# A two-helix minibinder for FAS-associated factor 2-like

The target was FAS-associated factor 2-like from Cypriniformes, the order of carps and minnows; the sequence used may cover only one domain.

Target sequence: MEDTADSTVVLQQWRSLRQEQDKEFEQSLMADREKEMRHQYLEAQEKSRLQVIEDRRKRIANHEEPIDGVPIKFKFPNGMEKIRKFILSETIQILFDFVGQDDLSSEVFYVQDATSSTPLENNLSGTLNDYNIQGHSTLYVVWVSPMDENEASIQVNSGEFNFTSFLFQPVACIITT

Starting binder, 63 residues: SEDEILEALIENAIKLIDAIEALRKNKKLSPKRRRRYIEVLEIILKYVIQDIEEELEERRRRQ

The site lay across target strands bearing Lys75, Phe76, Tyr110, Gln112, Tyr140 and Val142, bordered by loops containing Pro77 and Ala114 through Pro119. The binder met it mainly with its second helix.

All structures and effects were computed, with outcomes drawn from comparisons of predicted interfaces rather than measurements. Each round applied swaps to the baseline, the best design up to that point. Swapped residues always belong to the binder, and the residues they contact to the target.

## The second helix and its footprint

Round 1 put isoleucine in place of Glu21, aspartate in place of Arg24 and glutamine in place of Arg36. Only Arg36 had steady contacts, lying against target Tyr110 and Val144. Computed binding went down, and the baseline stayed. The variant had no reliable placement on the target; shortening the side chain beside Tyr110 was one possible cause.

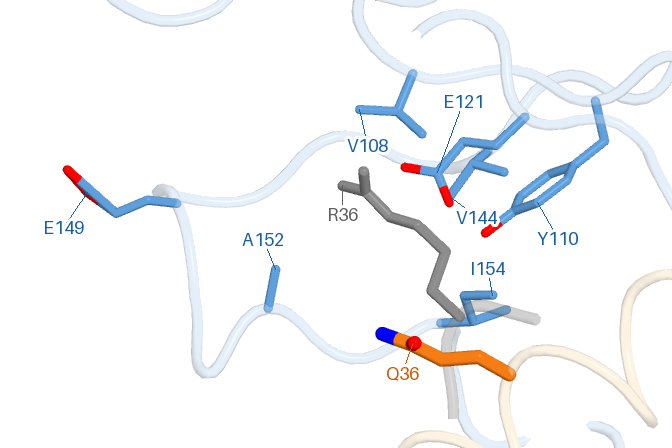
Glutamine in place of Arg36 near Tyr110 and Val144, with the old side chain gray, the new one orange and target residues blue. These views use one predicted model apiece and draw its polar contacts as dashes; a bond that most other predictions lack is treated as absent in the text.

Round 2 tried tyrosine in place of Lys15, which grazed target Thr115 from the first helix, and proline in place of Val48, which rested on Tyr140. The pair was predicted to weaken binding and was dropped. No trustworthy complex emerged. Proline lacks the backbone hydrogen a helix needs, so it may have distorted the main binding helix.

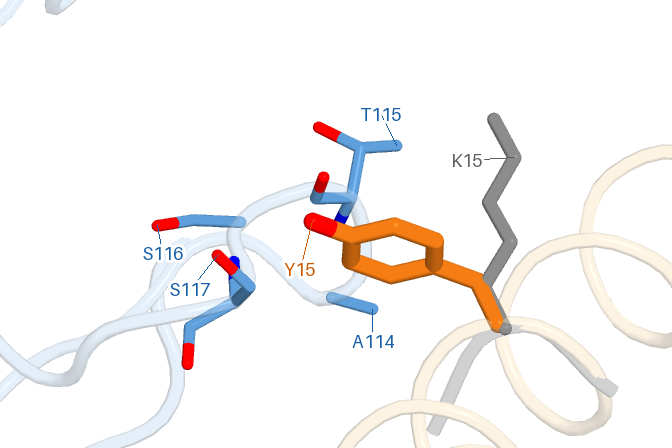
Tyrosine in place of Lys15, beside target Ala114 and Thr115.

In round 3, lysine went in place of Leu41, which touched target Pro119, and aspartate in place of Tyr47, which lay against Phe76, Pro77 and Tyr140 and hydrogen-bonded to the Val141 backbone. This variant underperformed in silico and was set aside. Its position was uncertain, plausibly because charges were costly to bury against these largely nonpolar surfaces.

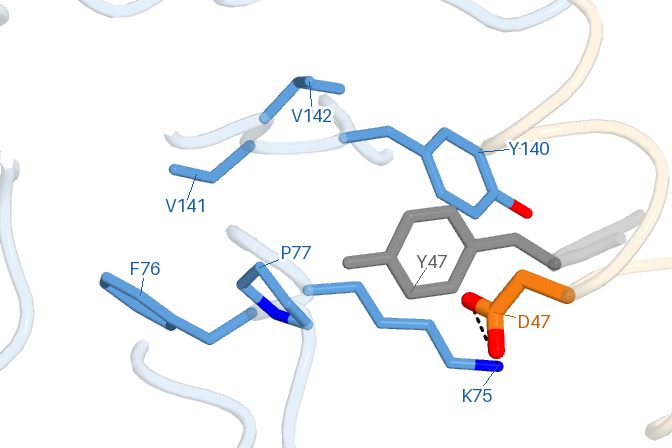
Aspartate in place of Tyr47, with target Phe76, Pro77, Tyr140 and Val141.

Round 4 introduced lysine in place of Glu42, phenylalanine in place of Leu45 and methionine in place of Ile49. Glu42 had brushed target Phe163, Leu45 had leaned on it, and Ile49 had met Phe166. The result was inferior by the score and was not kept. With no dependable pose, there were no contacts to explain why.

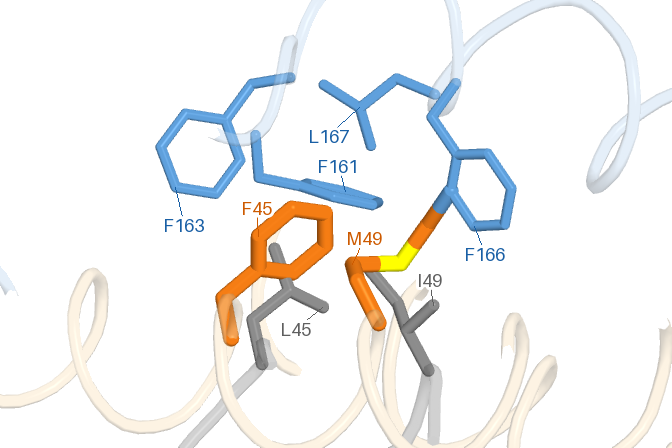
Phenylalanine in place of Leu45 and methionine in place of Ile49, near target Phe163 and Phe166.

Round 5 combined arginine in place of Glu21, which had no regular partner, with asparagine in place of Arg36, the neighbor of target Tyr110 and Val144. Computed binding fell, leaving the baseline unchanged. The binder again could not be placed with confidence. As in round 1, a shorter side chain at 36 was suspect, though position 21 had changed both times too.

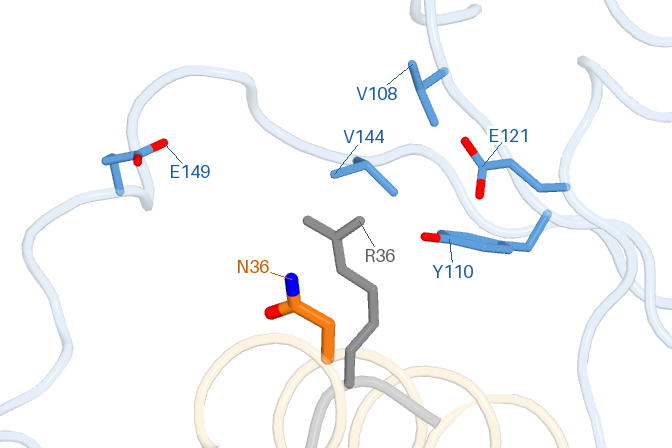
Asparagine in place of Arg36, near target Tyr110 and Val144.

## Around target Pro77 and the Ala114 loop

Round 6 used aspartate in place of Asn12, glutamine in place of Glu42 and methionine in place of Tyr47. Asn12 had touched target Ala114, Glu42 had skimmed Phe163, and Tyr47 had sat among Phe76, Pro77, Tyr140 and Val141. The combination was predicted to strengthen binding and became the baseline. In a shifted pose, Asp12 stayed on Ala114, Gln42 met Ser158, and Met47 lay against Lys75, Phe76, Pro77 and Tyr140. Flexible methionine may have fitted this patch well enough to offset the lost tyrosine hydrogen bond, but no swap was tested alone.

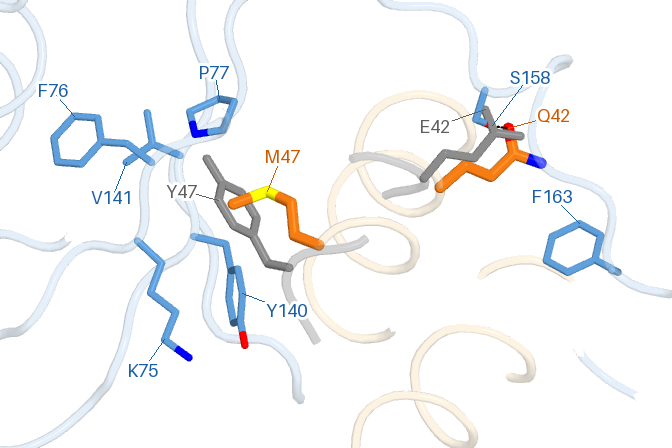
Methionine in place of Tyr47 and glutamine in place of Glu42, with target Pro77, Tyr140 and Ser158.

Round 7 set tryptophan in place of Arg24 and serine in place of Glu53, neither previously in steady contact, and isoleucine in place of Met47, on the target's Pro77 patch. It underperformed the baseline in silico and went no further. The binder moved: Trp24 found Phe161 and Leu41 met Gln112, but Ile47 only grazed Pro77, and Leu45 and Ile49 left Phe163 and Phe166. Branched isoleucine probably lacked methionine's reach.

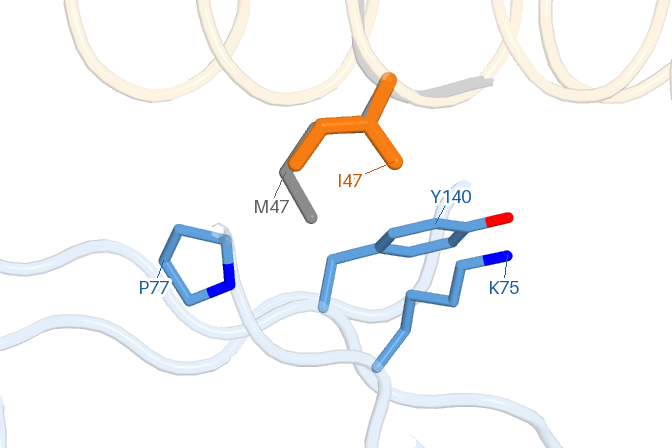
Isoleucine in place of Met47, near target Lys75, Pro77 and Tyr140.

Round 8 placed asparagine in place of both Lys15, which rested on target Thr115, and Glu39, which rested on Val156. Computed binding was essentially unchanged, so the baseline stood. Asn15 lightly touched Ala114 and Thr115, while Asn39 remained on Val156. Neither original charge seemed essential, although opposing effects could have cancelled.

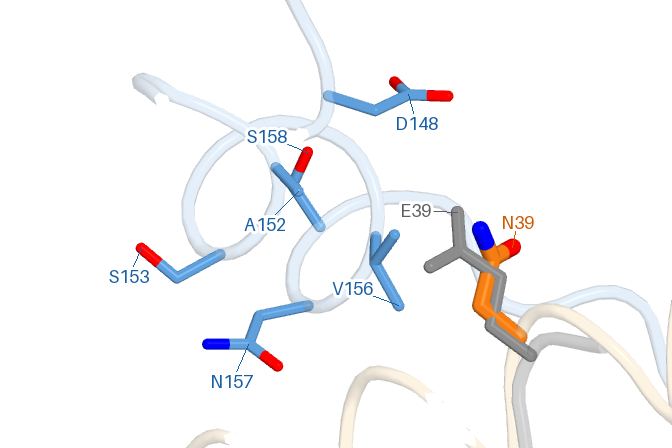
Asparagine in place of Glu39, near target Ala152 and Val156.

## Target Gln112 and the neighboring strands

Round 9 brought threonine in place of Leu41, by then only skimming target Gln112, Ser116 and Ser117, and lysine in place of Glu53, which had no steady partner. This design was superior by the score and took over as baseline. Thr41 hydrogen-bonded to Gln112, while Lys53 stayed free. As the pose adjusted, Asp12 gained a hydrogen bond to Tyr140 and Leu23 reached Ser117, though Met47 left Tyr140. A small hydroxyl side chain plausibly suited these polar surroundings better than leucine.

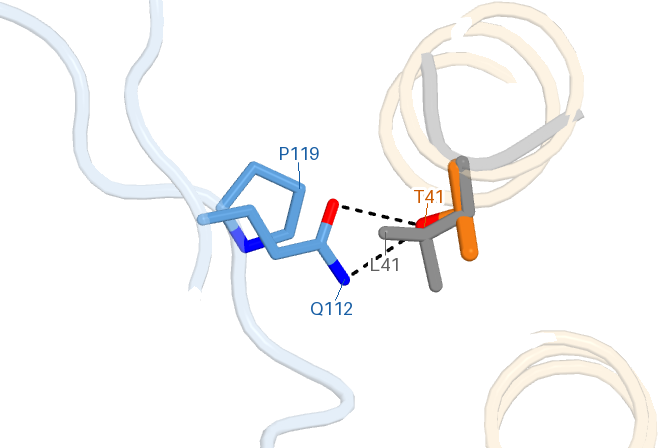
Threonine in place of Leu41, with target Gln112 and Pro119.

Round 10 tested glutamine in place of Leu16, methionine in place of Arg36 and leucine in place of Ile44. Leu16 had touched target Ala114, Arg36 had leaned on and hydrogen-bonded to Tyr110, and Ile44 had covered Gln112, Tyr140 and Val142. Computed binding dropped sharply, and the swaps were discarded. In the altered pose, Gln16 hydrogen-bonded to Gln112 and the loop backbone, and Arg33 formed a salt bridge with Glu121. However, Met36 touched Tyr110 without a hydrogen bond, Leu44 missed Val142, and the contacts gained in round 9 disappeared. The new polar links apparently did not compensate.

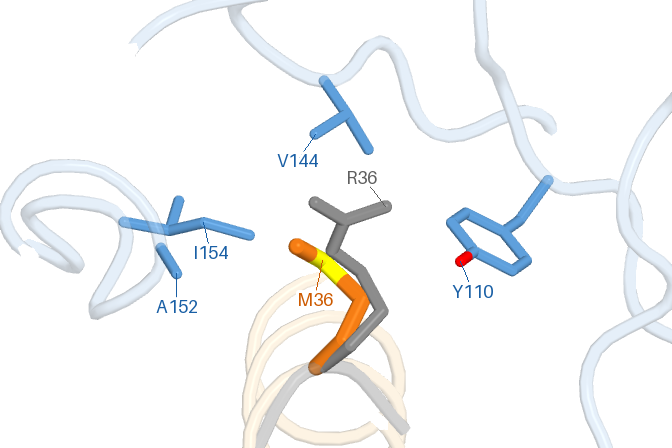
Methionine in place of Arg36, near target Tyr110 and Ala152.

In round 11, glutamate went in place of Asp12, which touched target Ala114 and hydrogen-bonded to Tyr140, and phenylalanine in place of Ile44, over Gln112, Tyr140 and Val142. The changes were predicted to impair binding severely and were not retained. No credible pose remained. Both side chains had grown, and a ring at 44 may have held the helix away from the strands.

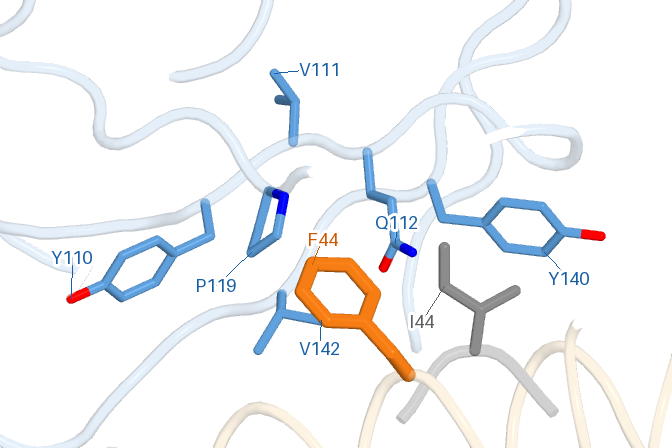
Phenylalanine in place of Ile44, with target Gln112, Tyr140 and Val142.

Round 12 put lysine in place of Arg24 and Arg33, both without steady contacts, and tyrosine in place of Thr41, the hydrogen-bond partner of target Gln112. The variant was inferior by the score, so the baseline held. Tyr41 kept that bond, touched Pro119 and bonded to the backbone from Ser116 to Thr118. The pose changed, however, pulling Ala19 and Leu23 off Ser117 and breaking Asp12's bond to Tyr140. The large ring may have made its contacts at the first helix's expense.

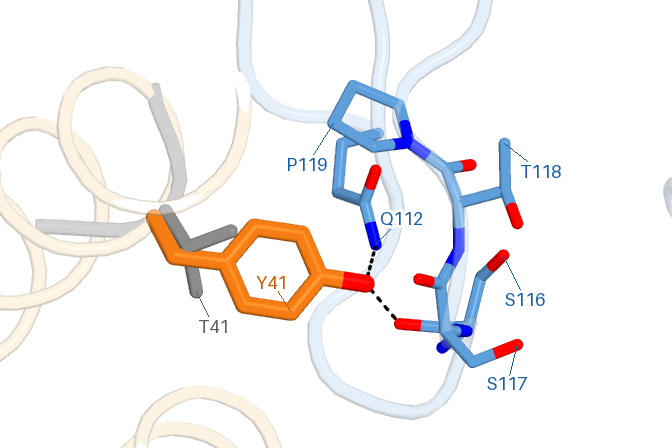
Tyrosine in place of Thr41, beside target Gln112 and Ser116 through Pro119.

## The edges of the site

Round 13 paired aspartate in place of Lys15, which lay on target Thr115, with arginine in place of Gln50, which had no lasting contact. Computed binding went up, and both swaps were carried forward. With some repositioning, Asp15 stayed on Thr115 and Arg50 hydrogen-bonded to the Pro77 backbone. Arginine's long side chain and hydrogen-donating tip suit an exposed carbonyl, a likely contribution, although Asp15 could also have helped.

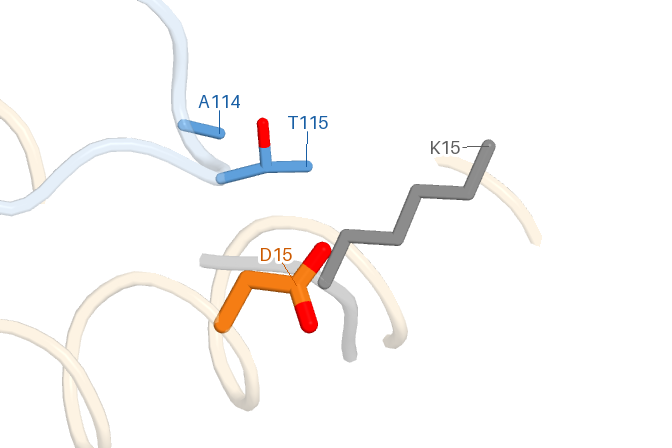
Aspartate in place of Lys15, beside target Ala114 and Thr115.

Round 14 tried arginine in place of Asp12, valine in place of Arg35 and aspartate in place of Arg50. Asp12 had engaged target Ala114 and Tyr140, Arg35 nothing steadily, and Arg50 the Pro77 backbone. The design underperformed by a wide margin in silico and was dropped. Arg12 preserved the contacts at its position and Val35 made none, but Asp50 lost Pro77, and Asp15 left Thr115 as the binder shifted. Aspartate's inability to donate a hydrogen bond to that carbonyl probably contributed.

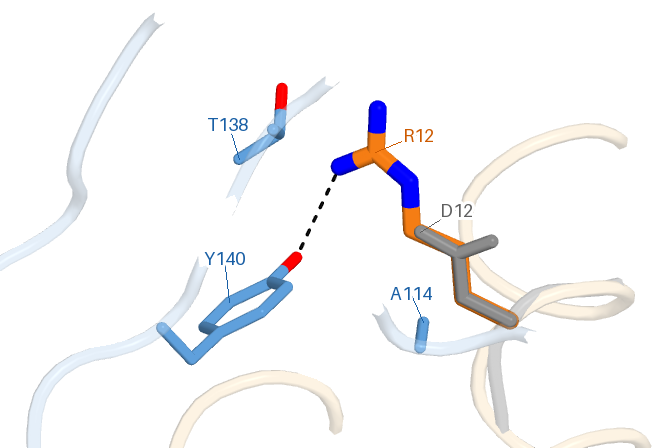
Arginine in place of Asp12, near target Ala114 and Tyr140.

Round 15 introduced tryptophan in place of the unengaged Arg35, histidine in place of Arg36, on target Tyr110, and lysine in place of Arg50, bonded to Pro77. Predicted binding weakened greatly, and the baseline remained. The pose moved, yet His36 still touched and hydrogen-bonded to Tyr110; Trp35 and Lys50 had no steady partners. Positive charge alone therefore seemed insufficient at 50, though the other swaps may have shared the cost.

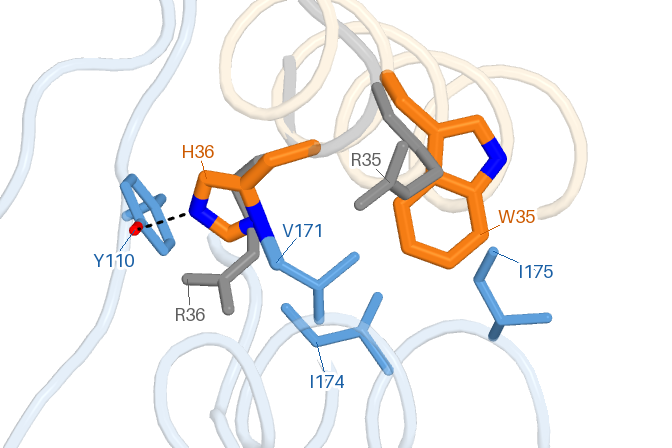
Histidine in place of Arg36 and tryptophan in place of Arg35, with target Tyr110 and Ile174.

## The middle of the second helix

Round 16 used lysine in place of Glu39, which brushed target Ala152, and tyrosine in place of Ile44, over Gln112, Tyr140 and Val142. Computed binding went down steeply, and neither swap was kept. The complex could not be modelled reliably. This echoed round 11, again suggesting too little room for a ring at 44.

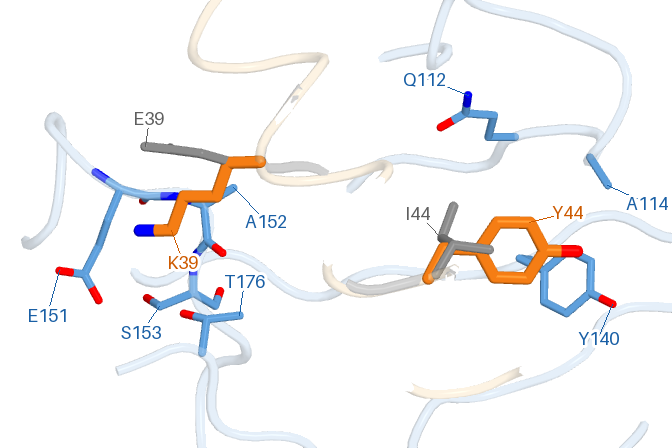
Tyrosine in place of Ile44 and lysine in place of Glu39, near target Gln112, Tyr140 and Ala152.

Round 17 set valine in place of Ile43, isoleucine in place of Met47 and glutamine in place of Glu54. Ile43 had touched target Val142, Met47 had touched Phe76 and Pro77, and Glu54 had been free. The set was predicted to impair binding and was left behind. In a changed pose, Val43 kept Val142 and added Ile154 and Val156, while Ile47 retained only Pro77. As in round 7, isoleucine seemed to cover this patch less well.

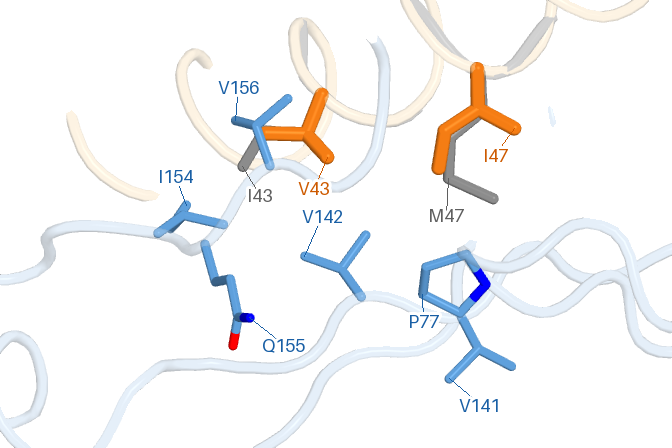
Valine in place of Ile43 and isoleucine in place of Met47, with target Pro77, Val142 and Val156.

Round 18 put glutamine in place of both Glu11, which had no steady contact, and Glu39, which grazed target Ala152, with serine in place of Ile44, over Gln112, Tyr140 and Val142. It outperformed the baseline in silico and replaced it. Neither glutamine held a contact, but Ser44 hydrogen-bonded to Gln112. The binder resettled, bringing Thr41 against Gln112 and Asp15 against Ala114, while Arg36 lost its hydrogen bond to Tyr110. A small polar residue at 44 may have allowed a closer fit; removing negative charges near an acidic target could also have helped.

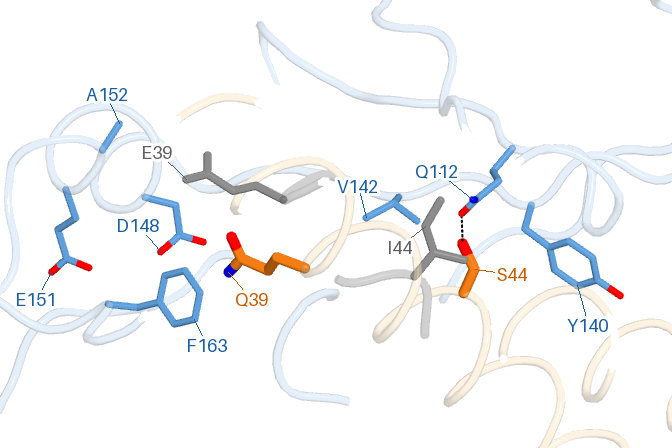
Serine in place of Ile44 and glutamine in place of Glu39, near target Gln112, Tyr140 and Ala152.

## The assembled interface

The round 18 design was the best overall, carrying the swaps from rounds 6, 9, 13 and 18. It was far superior to the start by the score, and its interface was predicted with confidence.

Final binder: SEDEILEALIQDAIDLIDAIEALRKNKKLSPKRRRRYIQVTQISLKMVIRDIKEELEERRRRQ

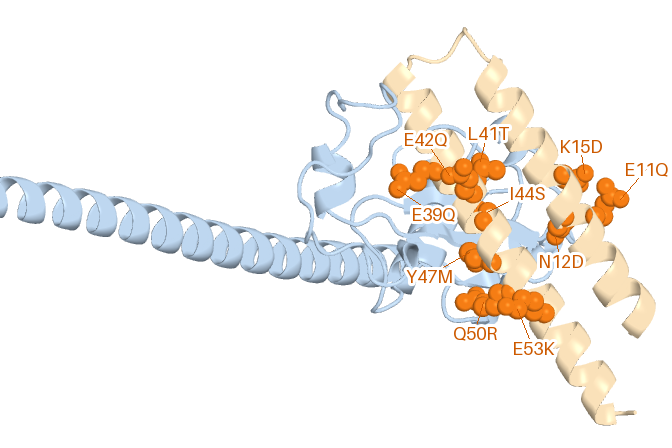
The final complex, with the target pale blue, the binder pale orange and side chains differing from the start as orange spheres.

The predictions favored a second helix with small hydroxyl residues, Thr41 and Ser44, hydrogen-bonding to target Gln112. Around them, binder Tyr37, Val40, Ile43 and Val48 supplied nonpolar cover for target Tyr110, Pro119, Val142 and Tyr140, and flexible Met47 fitted against Phe76 and Pro77. Binder Arg36 lay along target Tyr110, Arg50 bonded to the Pro77 backbone, and Asp51 formed a salt bridge with Lys75. On the first helix, Asp12 bonded to target Tyr140, while Asp15, Leu16, Ala19 and Leu23 lined the loop from Ala114 to Ser117.

Because swaps came in groups, these preferences remained inferences, and some positions were never varied. The predictions argued against rings or leucine at binder position 44, lysine or tyrosine at 41, isoleucine or aspartate at 47, proline within the binding helix, and replacing Asp12, Arg36 or Arg50. They favored side chains that let both helices sit against the target together over ones that merely added local contacts.